# Side-chain edits in a minibinder against an SRPBCC family protein

The target was an SRPBCC family protein from Ignavibacteriota.

Target sequence: MENGKMFNIKSEQIIKLPIEKVFSFFERPENLSLITPKWLKFNILTPEPLVMKSGAIFDYQIKIFGIPNRWKTLITDYDPPYKFVDEQAKGPYKKWIHTHTFEKIEGGTLVTDNVDYDLYGGAAAKIINEIYIKHSVKSIFTYRSKVLNEILTPELSDSLLVSENQVIVQS

Starting binder sequence: SEEELQEKLDRMIAAMRVEMPILVEQAKKLGKKGEKIVKKFDKEYKKNEKKLKKMSAKKLKKFYKKFSKVKRKIRKLQQ

The predicted pose of the binder on its target:
């Protein structure tokens, strides 16, 4: 009955690379772990090889409030080079649906992360979200954007290719 | 701090994984001279690509310096 009460965070970033190269980087979970903040202690438990496809299952571990949490992810949609969707199959959230979309635009690729999530905790869930979860999720995408910008512009240290003002984080 | 070191090492790995396919393509467009510049490192990269996270910090920094040197040579040839 409260399905319309899910929380949402949306993040956008423009990457000045062709869509195929951007998608190829993002579809490898081991690459995403490299651009995830270290405080999350993101650890992939699934043995290699890690193959993205519809029906793929990946096991992770992350820390929430310093407590290790197991996270099982199911890939529910895989449409290269445009889209993949990961959903929490088992983990600390009541629901977690993360849609990754990639759109070819002039001069690059628009990467969009849309996260729909729900929390245990009834009435307290809104407070926990406002104080901690919302900010933690936003900071993951802000960090990711910062790291990608730094990686992609080391030979171009002049300001012409700084893309910090192109990152849009929406809740 | 140890987290800051680990972050920099991860960025080196991510940079190589993003840029290496691009560098190989750029080298091919420059003909035999470009291909010669990247050939030895590209072979070494492909052998180690999936093991970069397991390298010691010293070994990874040395590997990244080789990568950076190849990039500079390709950029100079593109002039």
């Amino acid at each position: 009955m409260e399905n319309g009460k899910m929380f949402n965070i949306k993040s956008e970033q423009i990457i000045k690379l062709p869509i195929e190269k951007v998608f190829s980087f993002f579809e490898r979970p081991e690459n995403l772990s490299l651009i995830t903040p270290k405080w999350l202690k993101f650890n992939i438990l699934t043995p290699e090889p890690l193959v993205m496809k519809s029906g793929a299952i990946f096991d992770y571990q992350i820390k929430i409030f310093g407590i290790p949490n197991r996270w099982k992810t199911l890939i529910t949609d895989y449409d290269p080079p445009y889209k993949f969707v990961d959903e929490q199959a088992k983990g600390p959230y009541k629901k977690w649906i993360h849609t990754h979309t990639f759109e070819k635009i002039e001069g690059g690729t628009l990467v969009t992360d849309n996260v729909d999530y729900d929390l245990y905790g009834g009435a307290a869930a809104k407070i926990i979200n406002e104080i901690y979860i919302k900010h933690s999720v936003k900071s993951i995408f802000t960090y990711r954007s910062k790291v990608l910008n730094e990686i992609l512009t080391p030979e171009l240290s002049d300001s012409l290719l700084v893309s910090e003002n192109q990152v849009i984080v929406q809740s | 701090s140890e987290e800051e070191l680990q972050e920099k090492l991860d960025r080196m790995i991510a940079a190589m994984r993003v840029e290496m396919p691009i560098l190989v393509e750029q080298a091919k467009k420059l003909g035999k001279k470009g291909e010669k510049i990247v050939k030895k490192f590209d072979k070494e990269y492909k052998k180690n690509e999936k093991k970069l996270k397991k390298m010691s910090a010293k070994k990874l920094k040395k590997f990244y310096k080789k990568f950076s040197k190849v990039k500079r040579k390709i950029r100079k040839l593109q002039q």

All structures and outcomes described here were computed, and none was tested by experiment.

1. The first variant made the edit Lys71→Leu in helix 3 of the starting binder, where the lysine had no steady contact with the target. The edit was predicted to be severely damaging, so the starting design remained the incumbent, or best design so far. The leucine variant could not be placed reliably on the target, and the contacts did not explain why.

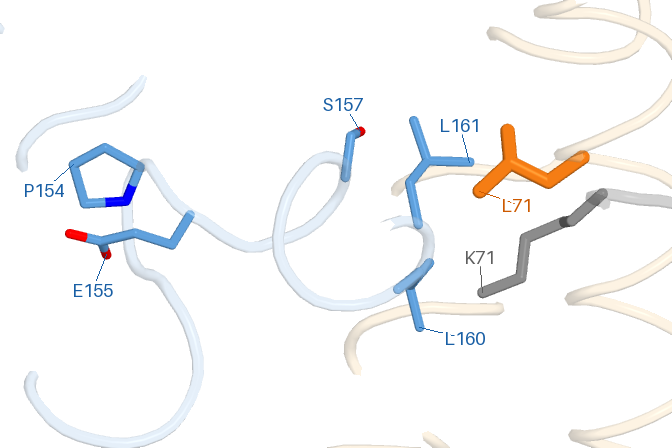
Lys71→Leu near target Pro154, Glu155 and Ser157, with the old side chain gray, the new one orange and target residues blue. The close-ups each come from a single predicted structure, whose polar contacts are dashed; some don't hold up in repeat predictions, and the text doesn't count them.

2. Ala14→Gln replaced a helix 1 residue that lay against target Phe25 and Leu34. The modelled interaction became much weaker, and the incumbent stood. No dependable binding arrangement emerged, possibly because a longer, polar side chain fitted this hydrophobic patch poorly in the existing orientation.

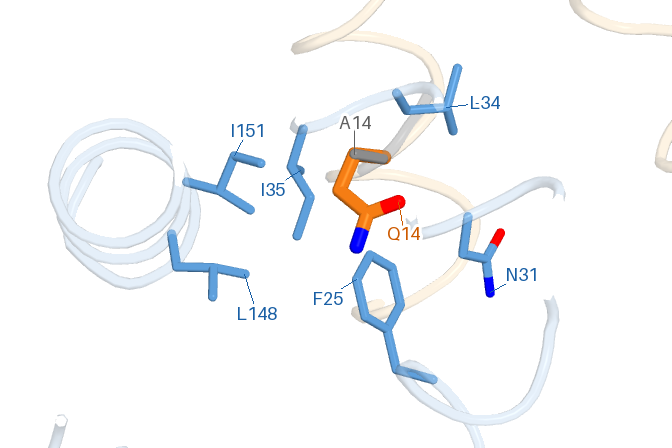
Ala14→Gln, superimposed on the incumbent's pose, with target Phe25, Leu34 and Ile151.

3. Lys28→Glu reversed a charge in helix 1, at a position without steady target contact. It was predicted to be advantageous, and the variant became the incumbent. The glutamate made no lasting contact either, so any benefit was presumably indirect, perhaps through the charge balance of this lysine-rich binder.

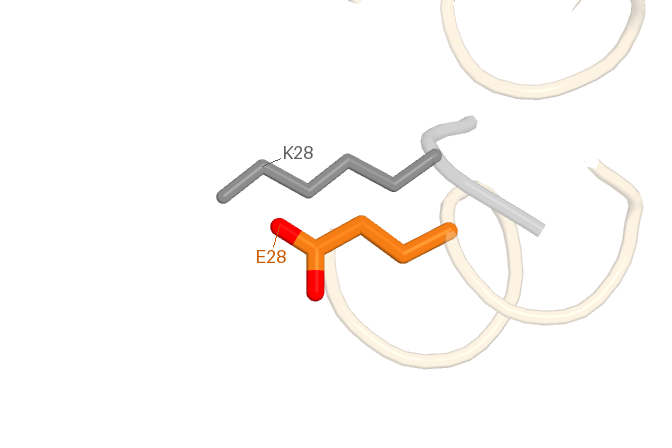
Lys28→Glu, with no target residue near enough to be drawn.

4. Lys71→Leu was tried on the new incumbent, in which the lysine hydrogen-bonded to target Ser157 and formed a salt bridge with Asp158. The edit was predicted to be strongly deleterious and was dropped. The variant's placement was uncertain. Leucine could supply neither polar interaction, but that was at most a partial explanation, since the edit had also been damaging when the lysine had no steady partner.

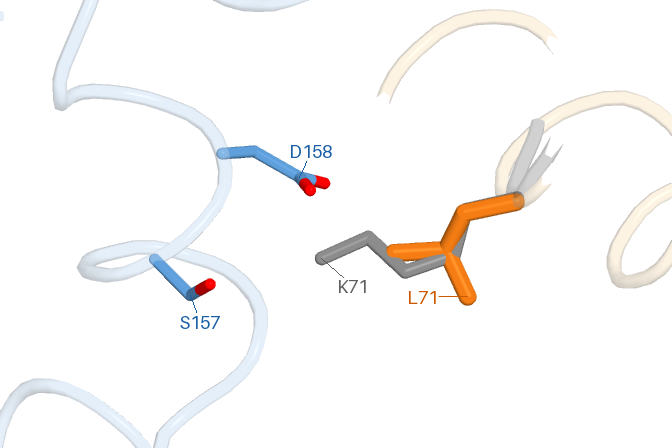
Lys71→Leu, overlaid on the incumbent's pose, with target Ser157 and Asp158.

5. Glu19→Arg changed a helix 1 residue that hydrogen-bonded to target Ser157. The modelled interaction weakened greatly, and the incumbent was kept. The arginine only grazed target Ile151, Leu152 and Pro154. Binder Tyr64 gained contact with target Asp158, but binder Asp10 and Ile13 left target Leu34, suggesting that the interface had been disturbed without the arginine finding a firm partner.

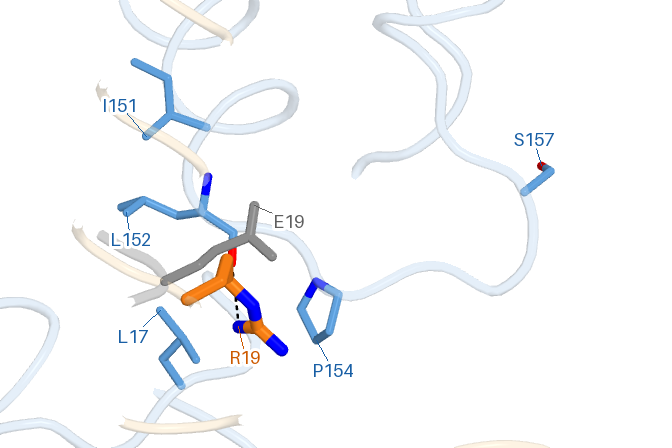
Glu19→Arg with target Ile151, Leu152, Pro154 and Ser157.

6. Asp10→Ile replaced a helix 1 residue that touched target Leu34 and Lys38 and formed a salt bridge with the lysine. The change was predicted to be highly damaging and was discarded. No reliable complex was obtained. In this orientation, a hydrophobic side chain was probably a poor substitute for the charged partner of Lys38.

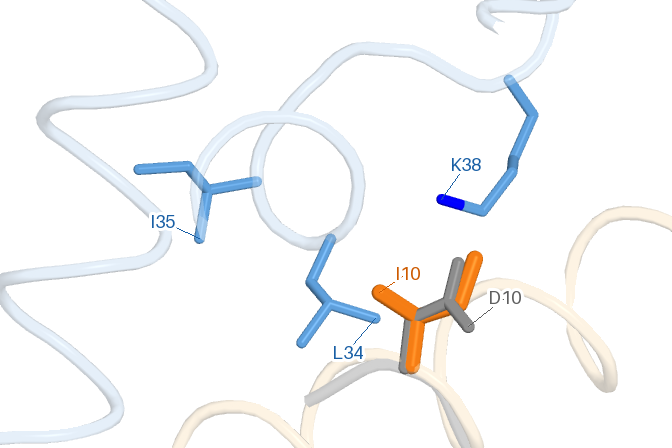
Asp10→Ile, superimposed on the incumbent's pose, with target Leu34, Ile35 and Lys38.

7. Ala14→Gln was next made in the incumbent carrying Glu28, where the alanine rested on target Leu34. The predicted effect was again strongly deleterious, and the incumbent stayed. The variant had no well-defined position on the target, consistent with glutamine being hard to accommodate while the rest of the interface was unedited.

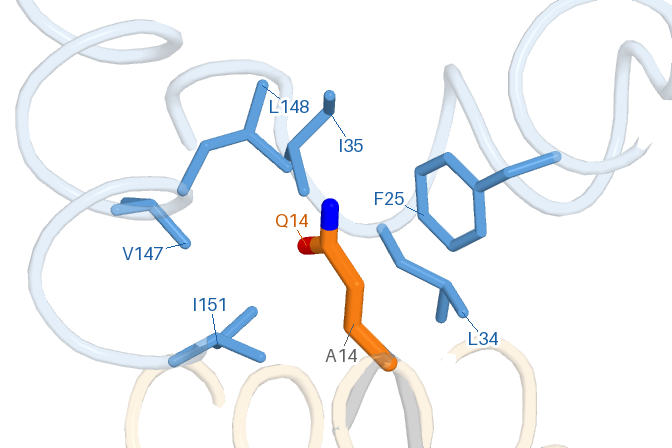
Ala14→Gln, overlaid on the incumbent's pose, with target Phe25, Leu34 and Ile151.

8. Ala15→Val enlarged a helix 1 side chain that sat against target Ile151. The modelled interaction got weaker, and alanine was retained. Valine still touched Ile151 and also reached target Ser157, while binder Arg11 gained a hydrogen bond to target Tyr143. These added contacts did not explain the loss, although a β-branched residue may have suited this closely packed helical position less well.

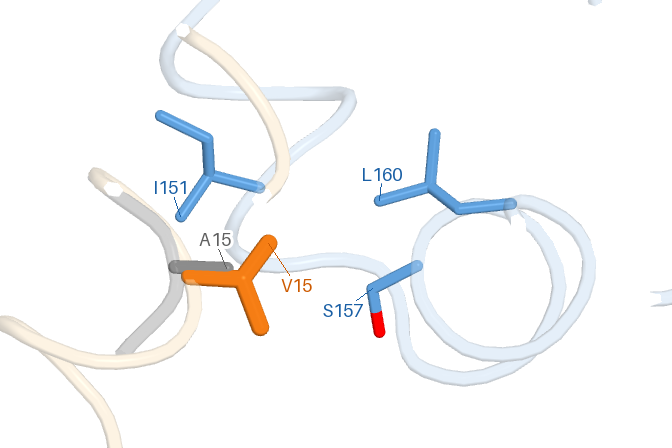
Ala15→Val with target Ile151, Ser157 and Leu160.

9. This variant combined Ala14→Gln/Glu19→Arg/Lys71→Leu. In the incumbent, Ala14 touched target Leu34, Glu19 hydrogen-bonded to target Ser157, and Lys71 engaged both Ser157 and Asp158. The combination was predicted to be beneficial and became the incumbent, although each edit alone had been severely damaging on the same background. The binder shifted on the target. Gln14 kept the Leu34 contact, and Leu71 lay against target Pro154 and Glu155. Arg19 packed against target Leu17 and Leu152, hydrogen-bonded to the Leu152 backbone and formed a salt bridge with Glu155. Elsewhere, binder Lys8, Arg72 and Arg75 gained contacts with target Leu160, Glu155 and the Lys16 backbone, respectively. Binder Asp10 and Ile13 left Leu34, and binder Arg17 moved away from the like charge of target Arg28. The edits apparently suited the new orientation together, and none could be credited individually.

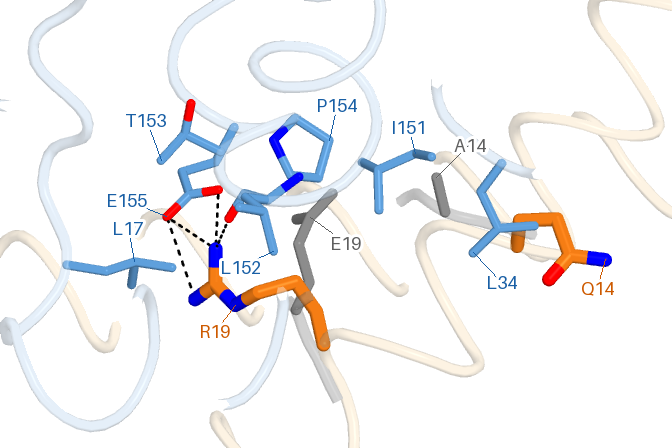
Glu19→Arg and Ala14→Gln with target Leu17, Leu34, Leu152 and Glu155.

10. Ser68→Val altered a helix 3 residue that only brushed target Glu155. The modelled interaction grew stronger, and this variant took over as incumbent. Valine packed against Glu155, and binder Arg11 gained contact with target Ile151. A small nonpolar side chain probably covered the aliphatic part of the glutamate better than serine had.

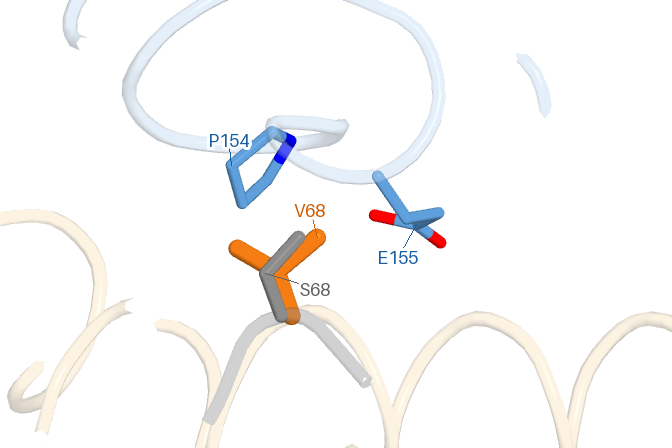
Ser68→Val with target Pro154 and Glu155.

11. Glu7→Asp shortened an acidic side chain in helix 1 that had marginal contact with target Lys38 and Tyr143. The edit was predicted to be neutral and was not adopted. Aspartate formed a salt bridge with Lys38, but binder Arg11 lost its hold on target Tyr143 and Ile151, so gains and losses may have cancelled.

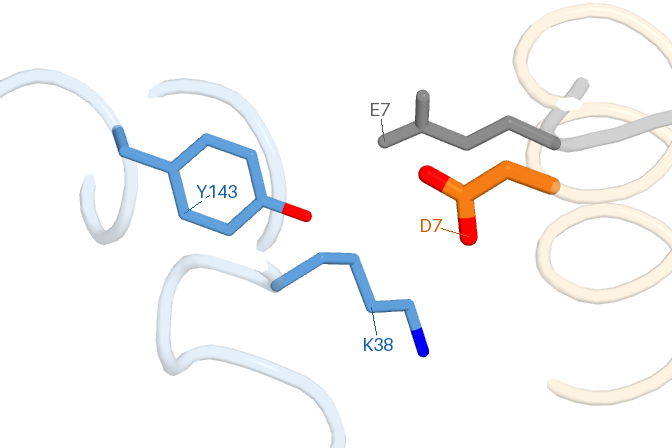
Glu7→Asp with target Lys38 and Tyr143.

12. Ser1→Asp placed an acid at the binder's N-terminus, where the serine scarcely touched target Glu164. It was predicted to be tolerated, with no gain over the incumbent. The aspartate had no steady partner, as might be expected of a flexible chain end.

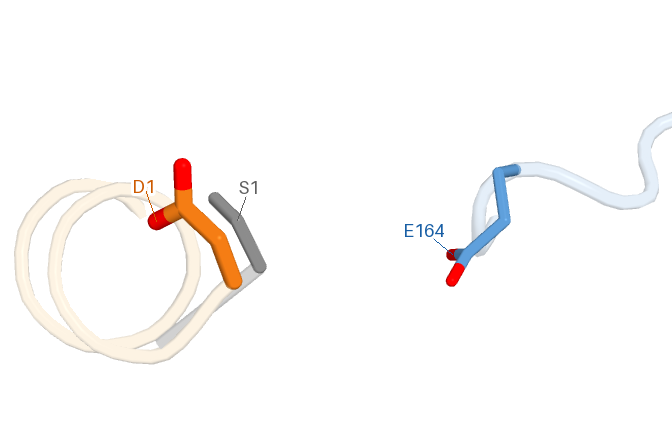
Ser1→Asp with target Glu164.

13. Arg75→Leu replaced a helix 3 residue that hydrogen-bonded to the backbone of target Lys16, packed against Glu155 and Leu156, and formed a salt bridge with Glu155. The modelled interaction became far weaker, so arginine stayed. Leucine kept only the packing against Glu155, and binder Val68 lost its contact with that residue. Arginine's reach and charged tip had probably tied these two target segments to the binder in a way leucine could not.

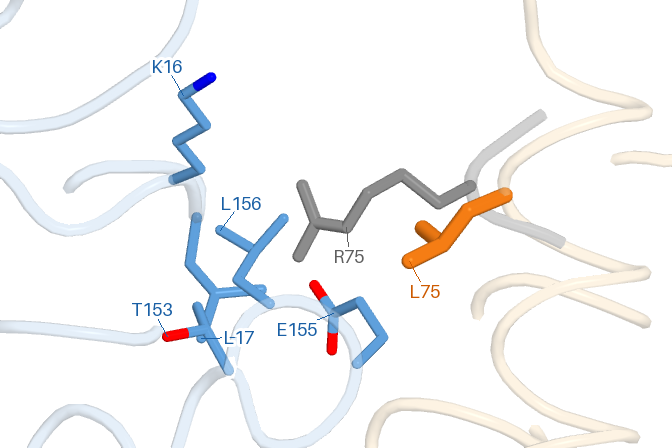
Arg75→Leu with target Lys16, Glu155 and Leu156.

14. Ser1→Asn put a neutral amide in place of the serine that grazed target Glu164. The modelled interaction was essentially unchanged, and the incumbent stood. Asparagine made no steady contact, again suggesting that the terminus mattered little. Binder Arg11 lost its contact with target Ile151 at no evident cost.

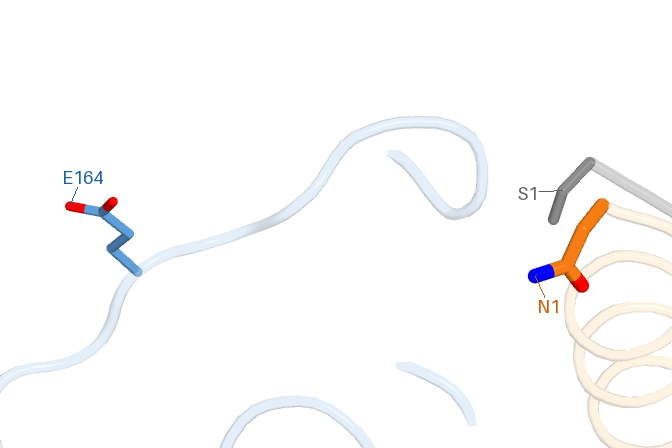
Ser1→Asn with target Glu164.

15. Glu4→Phe removed a helix 1 charge that lay close to the like charge of target Glu164. The predicted effect was neutral, and the edit was not kept. The ring found no steady partner, and the repulsion it removed had probably been weak.

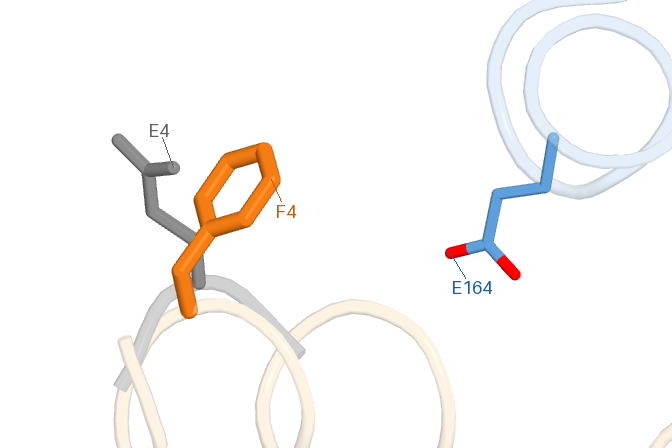
Glu4→Phe with target Glu164.

16. Glu4→Gln took away the same charge beside target Glu164 while preserving the side chain's size. It was predicted to be tolerated but did not displace the incumbent. Like phenylalanine, glutamine made no lasting contact, which pointed to a largely solvent-exposed position.

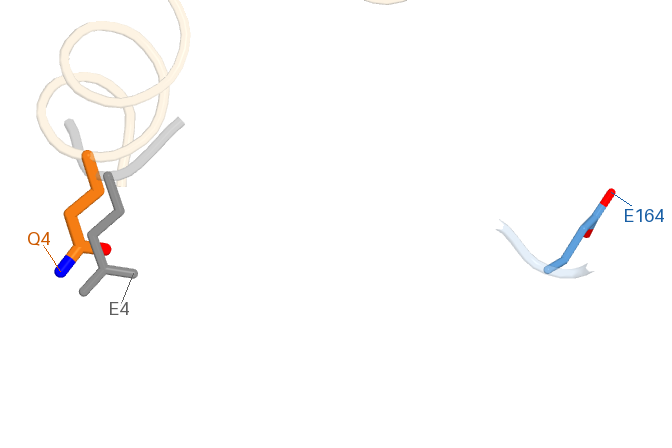
Glu4→Gln with target Glu164.

17. Gln26→Asp changed a helix 1 residue in glancing contact with target Leu17 and Pro18. The modelled interaction stayed about the same, and glutamine was retained. The shorter aspartate had no steady contact, implying that the original one had contributed little.

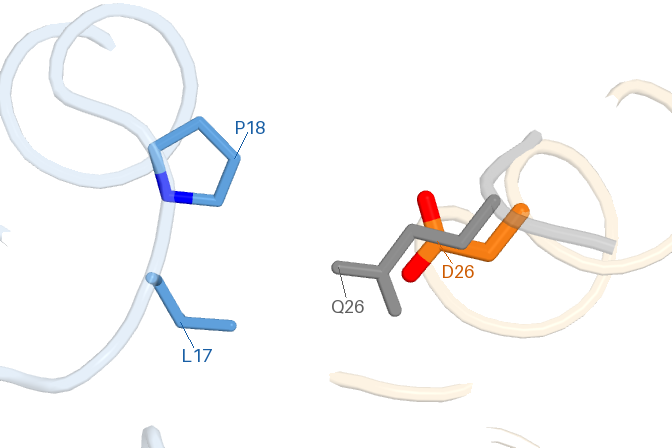
Gln26→Asp with target Leu17 and Pro18.

18. Arg72→Lys exchanged basic residues in helix 3, where the arginine packed against target Glu155, hydrogen-bonded to its backbone and formed a salt bridge with Asp158. The exchange was predicted to be neutral and was not carried forward. Lysine kept only the packing, suggesting that the two polar interactions were dispensable while a long, basic side chain remained.

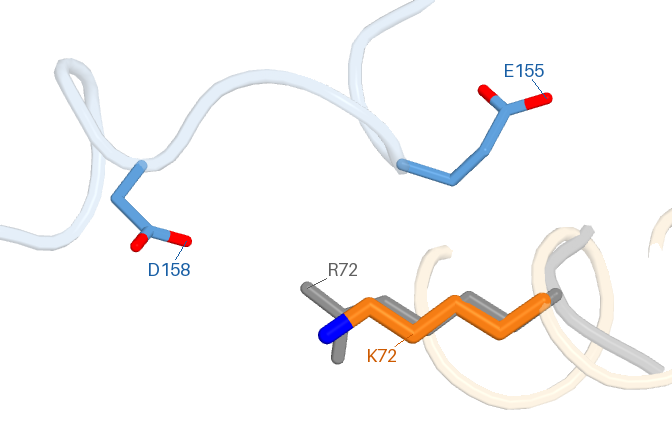
Arg72→Lys with target Glu155 and Asp158.

The best design overall was variant 10, carrying Ala14→Gln/Glu19→Arg/Lys28→Glu/Ser68→Val/Lys71→Leu. Its modelled interaction was much stronger than that of the starting design, and its interface was predicted with confidence.

Final binder sequence: SEEELQEKLDRMIQAMRVRMPILVEQAEKLGKKGEKIVKKFDKEYKKNEKKLKKMSAKKLKKFYKKFVKVLRKIRKLQQ

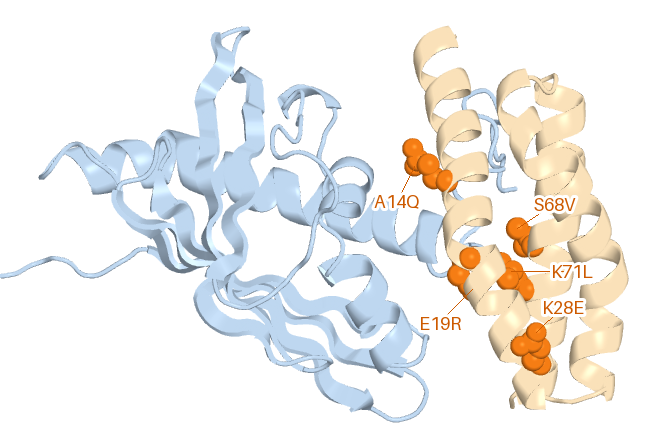
The final complex, with the target pale blue, the binder pale orange and the side chains that differ from the start as orange spheres.

The predictions favored a binder that surrounded target Glu155 and its neighbors with both charged and nonpolar groups. Arginines at binder positions 19 and 75 paired with the glutamate and hydrogen-bonded to the target backbone, while Val68 and Leu71 supplied nonpolar packing. Position 72 accepted either arginine or lysine. Along helix 1, the predictions favored a small residue at position 15 against target Ile151. Binder Val18 on target Phe25 and Ile151, Arg11 on Val147 and Glu150, Glu25 on Lys21, and Tyr64 on Leu160 and Leu161 also formed part of the modelled interface, but were never varied. Glutamate was preferred to lysine at binder position 28 despite making no steady contact, and the edits at positions 1, 4, 7 and 26 made little difference.

The changes to avoid, by these predictions, were leucine at position 75, valine at 15 and, at least in the earlier orientation, isoleucine at 10. Gln14, Arg19 and Leu71 were favored when introduced together, and each was strongly disfavored when introduced alone.